Target, heat shock protein 15 from bacteria: MEPKLRIDKWLWAVRFFKTRSLATAAISAGHVELNGQKIKPSHRVQSGDIVKFRRGDFSMTCEVLTLQEKRVSAPIAQACYTETEESRLAREAGREQRAIDRIIDSGLRGEGRPDKHQRRALKTLKEQDN

Starting design, a 93-residue minibinder: GDFEEVFDRFMDIMEDLDPDDYSEDELDEAVDRLKALIRGNSDDMFKLFSSFANTFGFGDDDDDDDDDELYYRYQAFANNPDIVRRFIKFMLQ

Structure prediction before any mutation:
Amino acid sequence: MEPKLRIDKWLWAVRFFKTRSLATAAISAGHVELNGQKIKPSHRVQSGDIVKFRRGDFSMTCEVLTLQEKRVSAPIAQACYTETEESRLAREAGREQRAIDRIIDSGLRGEGRPDKHQRRALKTLKEQDN
Amino acid sequence: GDFEEVFDRFMDIMEDLDPDDYSEDELDEAVDRLKALIRGNSDDMFKLFSSFANTFGFGDDDDDDDDDELYYRYQAFANNPDIVRRFIKFMLQ
């Protein structure tokens, strides 16, 4: 018989959430999946399970390596799981898109008059209203 | 209005506090931010509050003839900075 650990405790222990209450809240809000399914905070995890969670603009998918019951330092926590390649690539793509969005946003804000791209965007929005 | 966006903004408020080292001024600011979120998103915040009540067991009224008690608790939470403050402290545990 293998010991089992509640997923909300594990998420807190490996530092994905600052408190257990916040981990529990995220699970209940549907922001955490276990092996592709939404779950309850009391669901238990074991080594080899796939956990996906979302925070704001990004999500992370990882495989559980070690069941840790106590909150540990960041280096120890990072040894308890391994991020999937797909998850890492998606995070890198999202970082690049946010950098692009900041460039576009600064161009829209940093001038006293709109440029060609800003005028086209405004015209497109007006046409959509009609 | 989007519940997902409201939850994300709630989490941003919580994550800006260090559970092991926050000042009363930082807590006051978090209270103000959460009150502003409630004011602009009352329906989604009630949905979130109901989820928390079920999850943490502080809105357990299974024997009530109606659900007026949960709504009262939400209104007390939404309209009372001291209750909002205590809720934030609870979530930081």

The site on the target centres on a helical stretch from R20 to A29, whose small alanines and exposed L22 offer nonpolar surface. Around it lie the loop residues F17, K18, T19, H31, P41 and G56, and two positively charged strand residues, R54 and R55. The binder faces it mainly with helices 1, 3 and 5. All structures and effects described here come from a structural model, so they are plausible predictions that no experiment has checked.

Each trial changes the running best, which begins as the starting design, and is compared with it.

Trial 1. The binder's F7, in helix 1, lies against the target's A25, A26, A29 and H31. Evaluate F7L: better binder, worse binder, or equivalent?

Prediction: A much worse binder. L7 keeps contact with H31 but loses all three target alanines. Alanines leave room for a broad side chain to lie close to a helix, and leucine, though hydrophobic, is probably too small to cover the patch as the ring does.

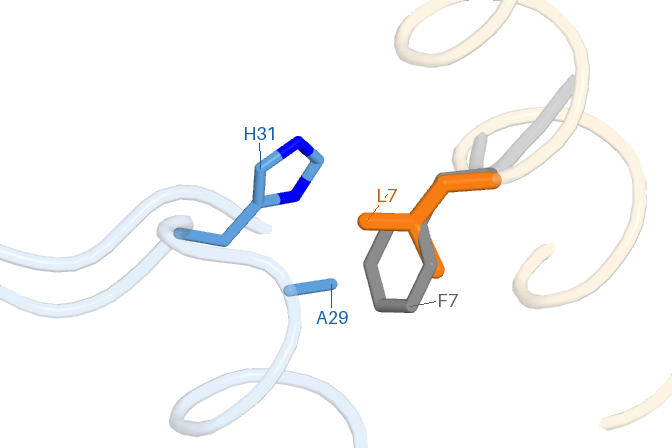
F7L beside the target's A29 and H31, with the old binder laid onto the new pose; the old side chain is gray, the new one orange and the target's residues blue. Throughout, dashed lines are the polar contacts of just the one model drawn; a bond that most other predictions lack is treated as absent in the text.

Trial 2. Along with F7, the binder's F52 in helix 3 rests on the target's A25. Is binding impaired by F7Q+F52G?

Prediction: Yes, severely. The model cannot place this variant on the target with confidence. Glutamine brings a polar group to a nonpolar patch, while glycine removes a side chain and tends to loosen helices. Either could be responsible.

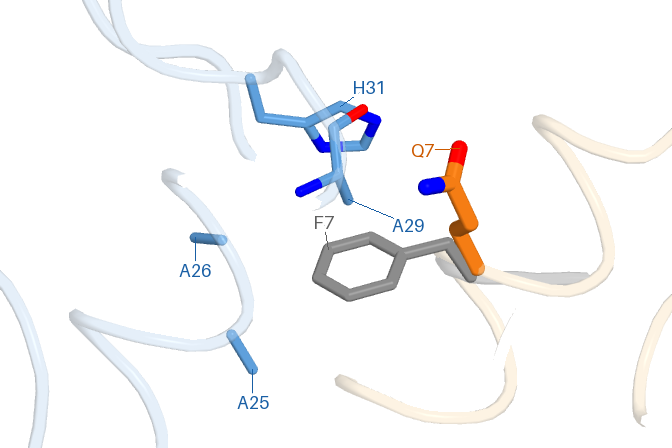
F7Q near the target's A25, A26, A29 and H31, with the variant laid onto the earlier design's pose.

Trial 3. In binder helix 1, D8 forms a salt bridge with the target's R54, and M14 leans on the target's L22. Should we worry that D8Y+M14S might wreck binding?

Prediction: Yes, binding is expected to worsen greatly, and no reliable pose emerges. Tyrosine lacks the charge to pair with arginine, and serine is short and polar where methionine offers hydrophobic cover. Their separate costs are unknown.

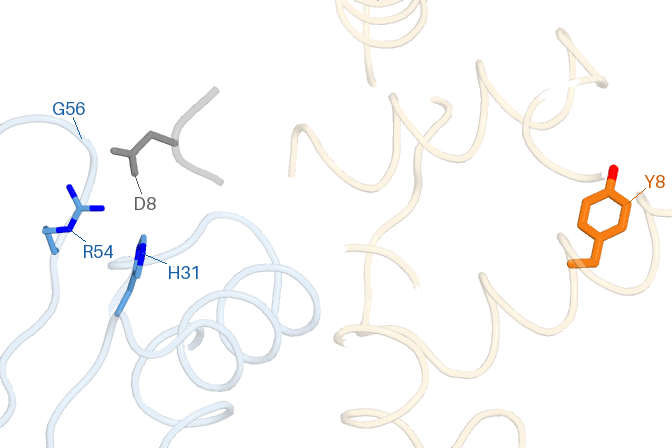
D8Y near the target's H31, R54 and G56, with the variant laid onto the earlier design's pose.

Trial 4. The binder's F7 covers the target's alanine patch, while F10, a turn further along helix 1, only grazes the target's L22. What is the likely effect of F7K+F10R?

Prediction: Likely a large loss in binding, with no dependable placement on the target. Two hydrophobic rings become positive charges facing a site already rich in arginine. Repulsion and lost packing are both plausible causes.

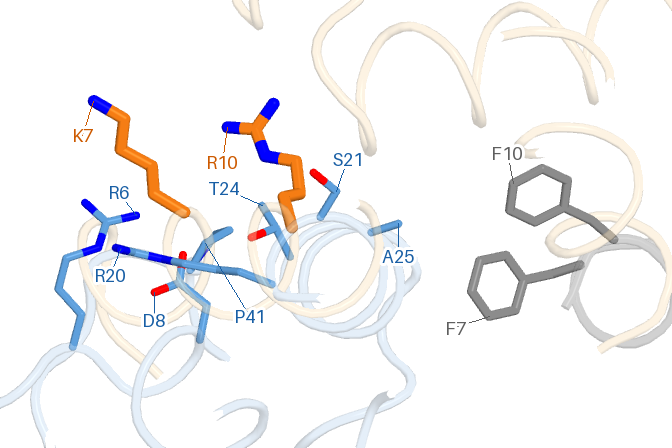
F7K+F10R laid onto the earlier design's pose, with the target's R6, D8, R20, S21, T24, A25 and P41.

Trial 5. The binder's F10 lies at the fringe of the target's L22. Binder M91, in helix 5, contacts the target's S21 and L22 and makes a backbone hydrogen bond to T19. Evaluate F10Y+M91I: better, worse, or equivalent?

Prediction: A far worse binder, whose pose is uncertain. Both changes look mild, but tyrosine adds a hydroxyl that may be hard to bury, and branched isoleucine may not reach where flexible methionine does. The trial cannot tell these explanations apart.

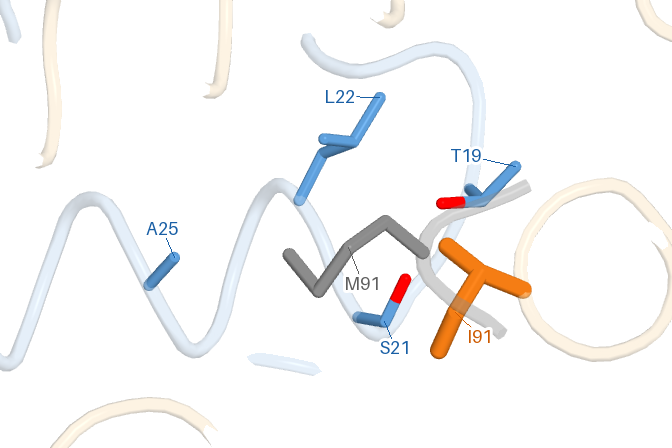
M91I with the target's T19, S21, L22 and A25.

Trial 6. The binder's L17, in the loop after helix 1, only brushes the target's K18. Is binding impaired by L17V?

Prediction: Not at all; it is enhanced. V17 makes the same marginal contact, so the contacts do not explain the gain. The smaller side chain might help the loop settle. L17V is carried into the running best.

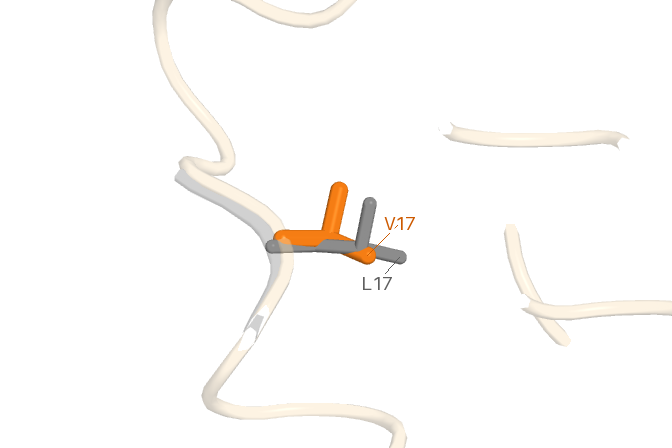
L17V, with no target residue close enough to be drawn.

Trial 7. The binder's V17 now skims the target's K18, and F7 still spans the target's A25, A26, A29 and H31. Is there reason to fear that F7L+V17I might wreck binding?

Prediction: Yes, binding is computed to fall sharply. Binder I17 gains a backbone hydrogen bond to the target's K18, and binder E15 also packs against that lysine. However, L7 reaches only A29 and H31, and binder F3 loses its contact with A29. Since F7L is very costly alone in trial 1, it is the likelier cause.

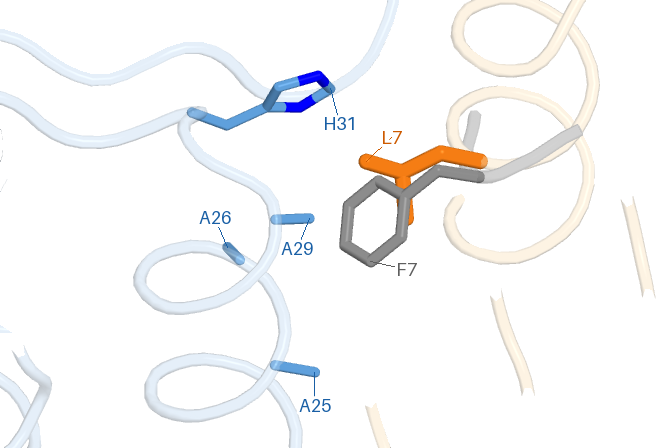
F7L with the target's A25, A26, A29 and H31.

Trial 8. The binder's E4, early in helix 1, packs and hydrogen-bonds with the target's H31 and forms a salt bridge with R54. Binder F52 sits on the target's A25. What is the likely effect of E4D+F52L?

Prediction: Likely a gain in binding. The shorter D4 keeps both interactions with H31 but gives up the salt bridge. L52 still meets A25, and binder E15 gains packing against the target's K18. Evidently this design can do without a ring at 52 or that salt bridge from position 4, though neither change can be credited alone. Both join the running best.

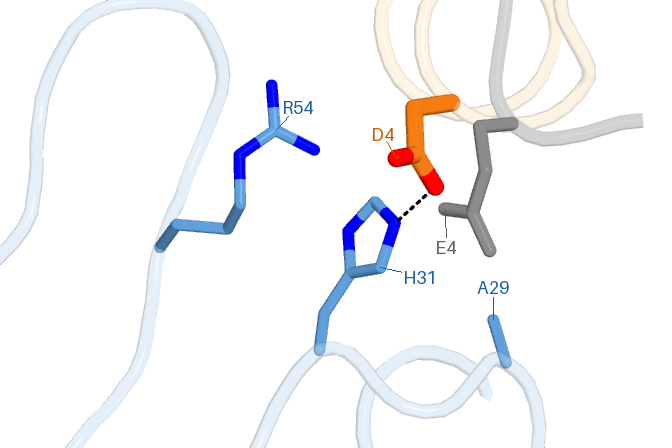
E4D with the target's A29, H31 and R54.

Trial 9. The binder's F56, in helix 3, covers the target's S21 and T24, while binder M91 contacts T19, S21 and L22. Evaluate F56D+M91H: better, worse, or equivalent?

Prediction: A much worse binder. D56 finds no lasting partner, and H91 keeps T19 and S21 but loses L22. Binder E15 also stops packing on the target's K18, although binder D4 gains a salt bridge to R54. Replacing two hydrophobic side chains with polar ones probably uncovers too much of the target helix.

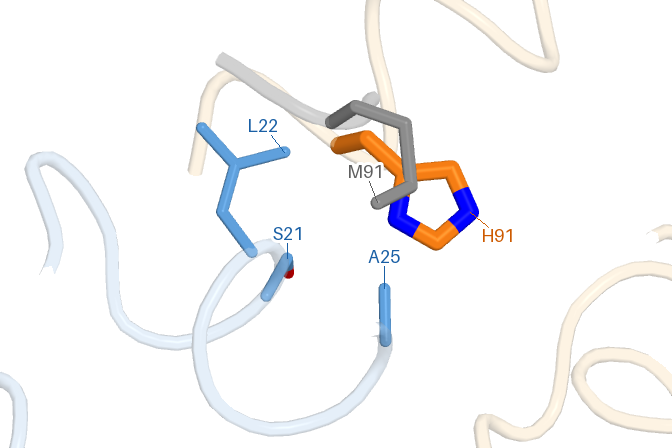
M91H with the target's S21, L22 and A25.

Trial 10. In the running best, binder D8 pairs with the target's R54, packs against G56 and hydrogen-bonds to its backbone. Binder M91 still touches the target's T19, S21 and L22. Is binding impaired by D8M+M91L?

Prediction: Yes, it is impaired. M8 lies against R54 and G56 without the polar bonds, though binder D4 picks up a salt bridge to R54. L91 keeps T19 and S21 but falls short of L22, and binder F90 loses a backbone hydrogen bond to the target's S21. The cost could come from either change.

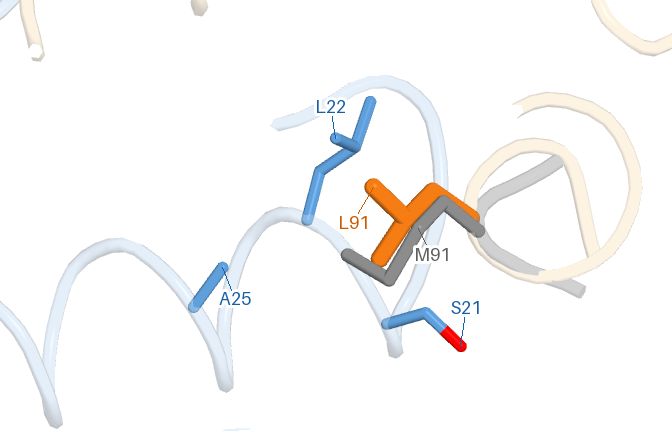
M91L with the target's S21, L22 and A25.

Trial 11. Binder D8 again starts out engaging the target's R54 and G56, and binder M91 the target's T19, S21 and L22. Should we worry about binding with D8E+M91L?

Prediction: Yes, binding is expected to weaken. E8 retains the negative charge but lies against the target's H31 instead of R54 and G56, suggesting that length matters as well as charge. L91 again misses L22. New contacts from binder D4 to the target's R54 and binder T55 to the target's P41 do not compensate. Because trials 10 and 11 share M91L, it could account for both losses.

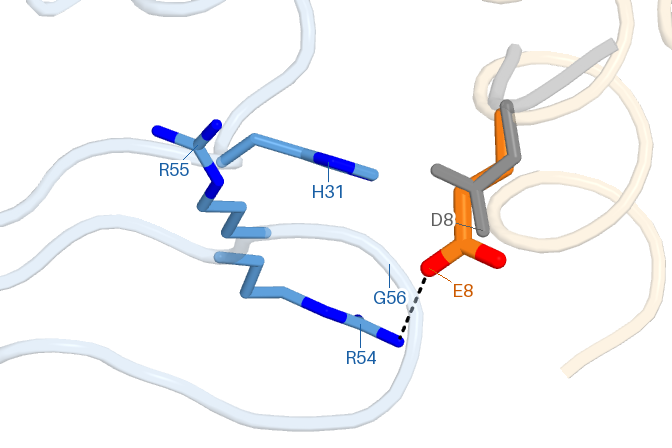
D8E with the target's H31, R54, R55 and G56.

Trial 12. The binder's S51, in helix 3, hydrogen-bonds to the backbone of the target's S28. Binder F90, in helix 5, makes a backbone hydrogen bond to the target's S21. What is the likely effect of S51M+F90K?

Prediction: Likely stronger binding. M51 trades the hydrogen bond for packing against S28 and A29, while K90 preserves the backbone bond, which needs no particular side chain. Wider hydrophobic cover of the target helix is a reasonable explanation, but F90K may contribute too. Both changes enter the running best.

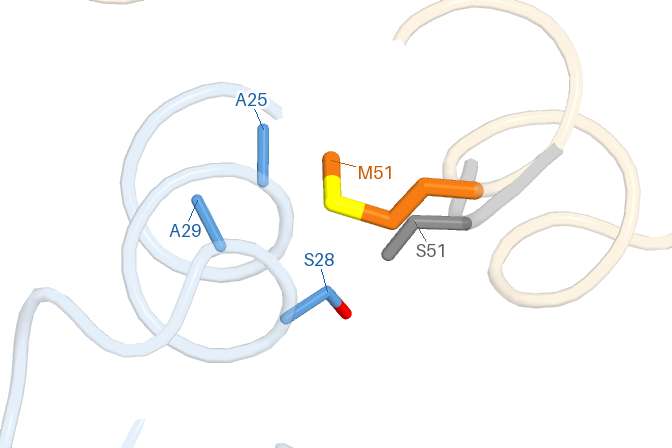
S51M with the target's A25, S28 and A29.

Trial 13. Binder D8 holds its salt bridge with the target's R54, and binder M11, in helix 1, nestles against the target's F17 and L22. Evaluate D8F+M11F: better, worse, or equivalent?

Prediction: A worse binder. F8 spreads over the target's H31, R54, R55 and G56, F11 keeps the same partners as methionine, and binder D4 pairs with R54. Broader contact therefore need not help. Losing the charge at 8 or fitting a rigid ring at 11 may outweigh it.

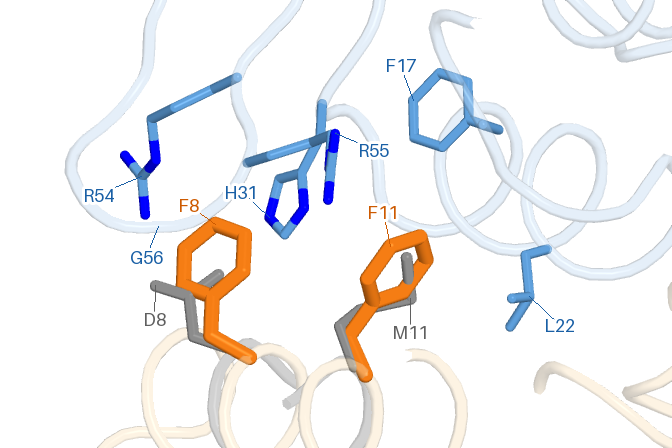
D8F+M11F with the target's F17, L22, H31, R54, R55 and G56.

Trial 14. The binder's F56 rests on the target's S21 and T24, and binder L92, in helix 5, lightly touches the target's T19. Is binding impaired by F56Y+L92I?

Prediction: Yes, it is weakened. Y56 keeps the packing and adds a hydrogen bond to the backbone of S21, while I92 remains peripheral. Binder M11 and D12 gain packing and a salt bridge, respectively, with the target's R55, but binder T55 no longer packs on the target's S28. The contacts give no clear explanation, although the hydroxyl might nudge helix 3 out of place.

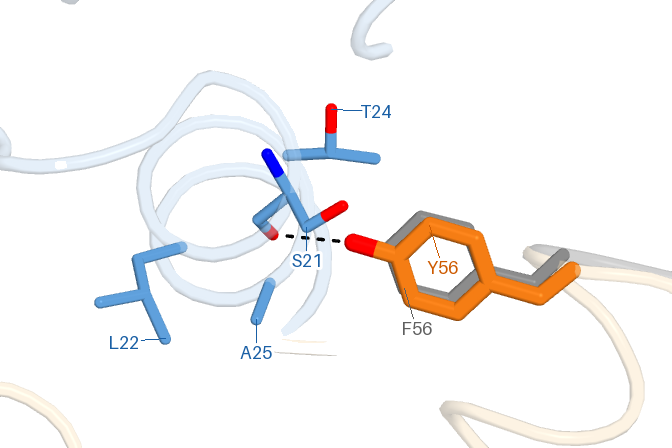
F56Y with the target's S21, L22, T24 and A25.

Trial 15. The binder's D16 in helix 1 and D68 in helix 4 have no persistent contact with the target. Should we worry that D16A+D68E might wreck binding?

Prediction: No, it seems to leave binding about the same. Neither new residue engages the target, which probably explains the tolerance. The running best stays as it is.

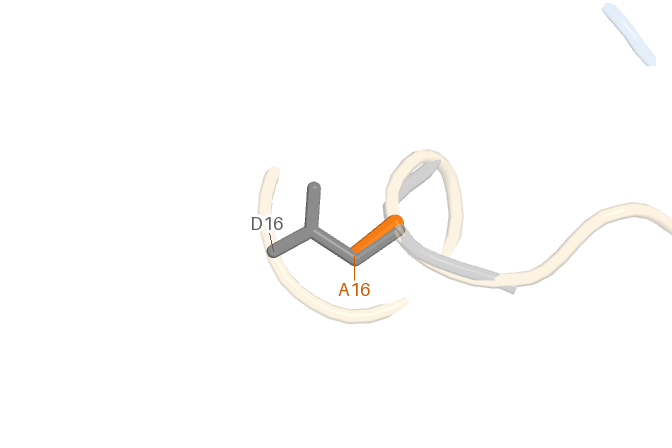
D16A, with no target residue near enough to be drawn.

Trial 16. The binder's F3, near the start of helix 1, grazes the target's A29, while F7 lies across A25, A26, A29 and H31. What is the likely effect of F3M+F7I?

Prediction: Likely a large loss in binding. M3 makes no stable contact, and I7 reaches only A29 and H31. Binder T55 shifts its packing from the target's S28 to T24. Like leucine, isoleucine leaves A25 and A26 without their partner at position 7, which is probably the main cost, though F3M may add to it.

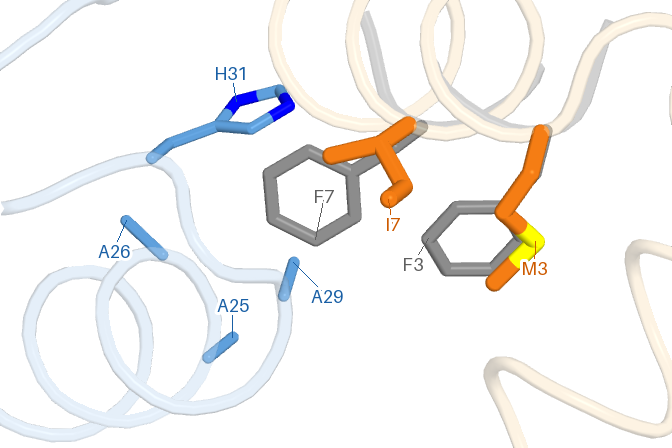
F3M+F7I with the target's A25, A26, A29 and H31.

The best design overall comes from trial 12 and carries E4D+L17V+S51M+F52L+F90K. It has a confidently modelled interface and is predicted to bind far better than the starting design.

Final design: GDFDEVFDRFMDIMEDVDPDDYSEDELDEAVDRLKALIRGNSDDMFKLFSMLANTFGFGDDDDDDDDDELYYRYQAFANNPDIVRRFIKKMLQ

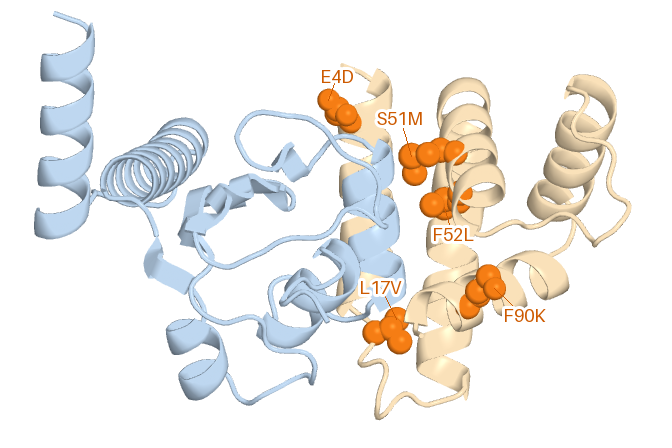
The whole final complex, with the target pale blue, the binder pale orange and the side chains that differ from the start as orange spheres.

For this target, the predictions favor broad hydrophobic cover of the helix from S21 to A29. The clearest preference is for phenylalanine at binder position 7, spanning the target's A25, A26, A29 and H31. Around it, the favored design places methionines at 11, 14 and 91 against the target's L22, methionine at 51 against S28 and A29, leucine at 52 against A25, and phenylalanine at 56 against S21 and T24. These positions are tested only in paired changes, so their individual preferences are less certain.

At the rim, the predictions favor acidic and polar partners: binder D8 for the target's R54, E15 for R55, D4 for H31 and T55 for S28, with backbone hydrogen bonds to the target's K18, T19 and S21. Valine is preferred to leucine at binder position 17, while 16 and 68 appear tolerant. The changes to avoid are smaller or polar side chains at 7, polar replacements in the hydrophobic cover, substitutions at 91 that lose the target's L22, and trading the short acid at 8 for a longer or bulkier residue.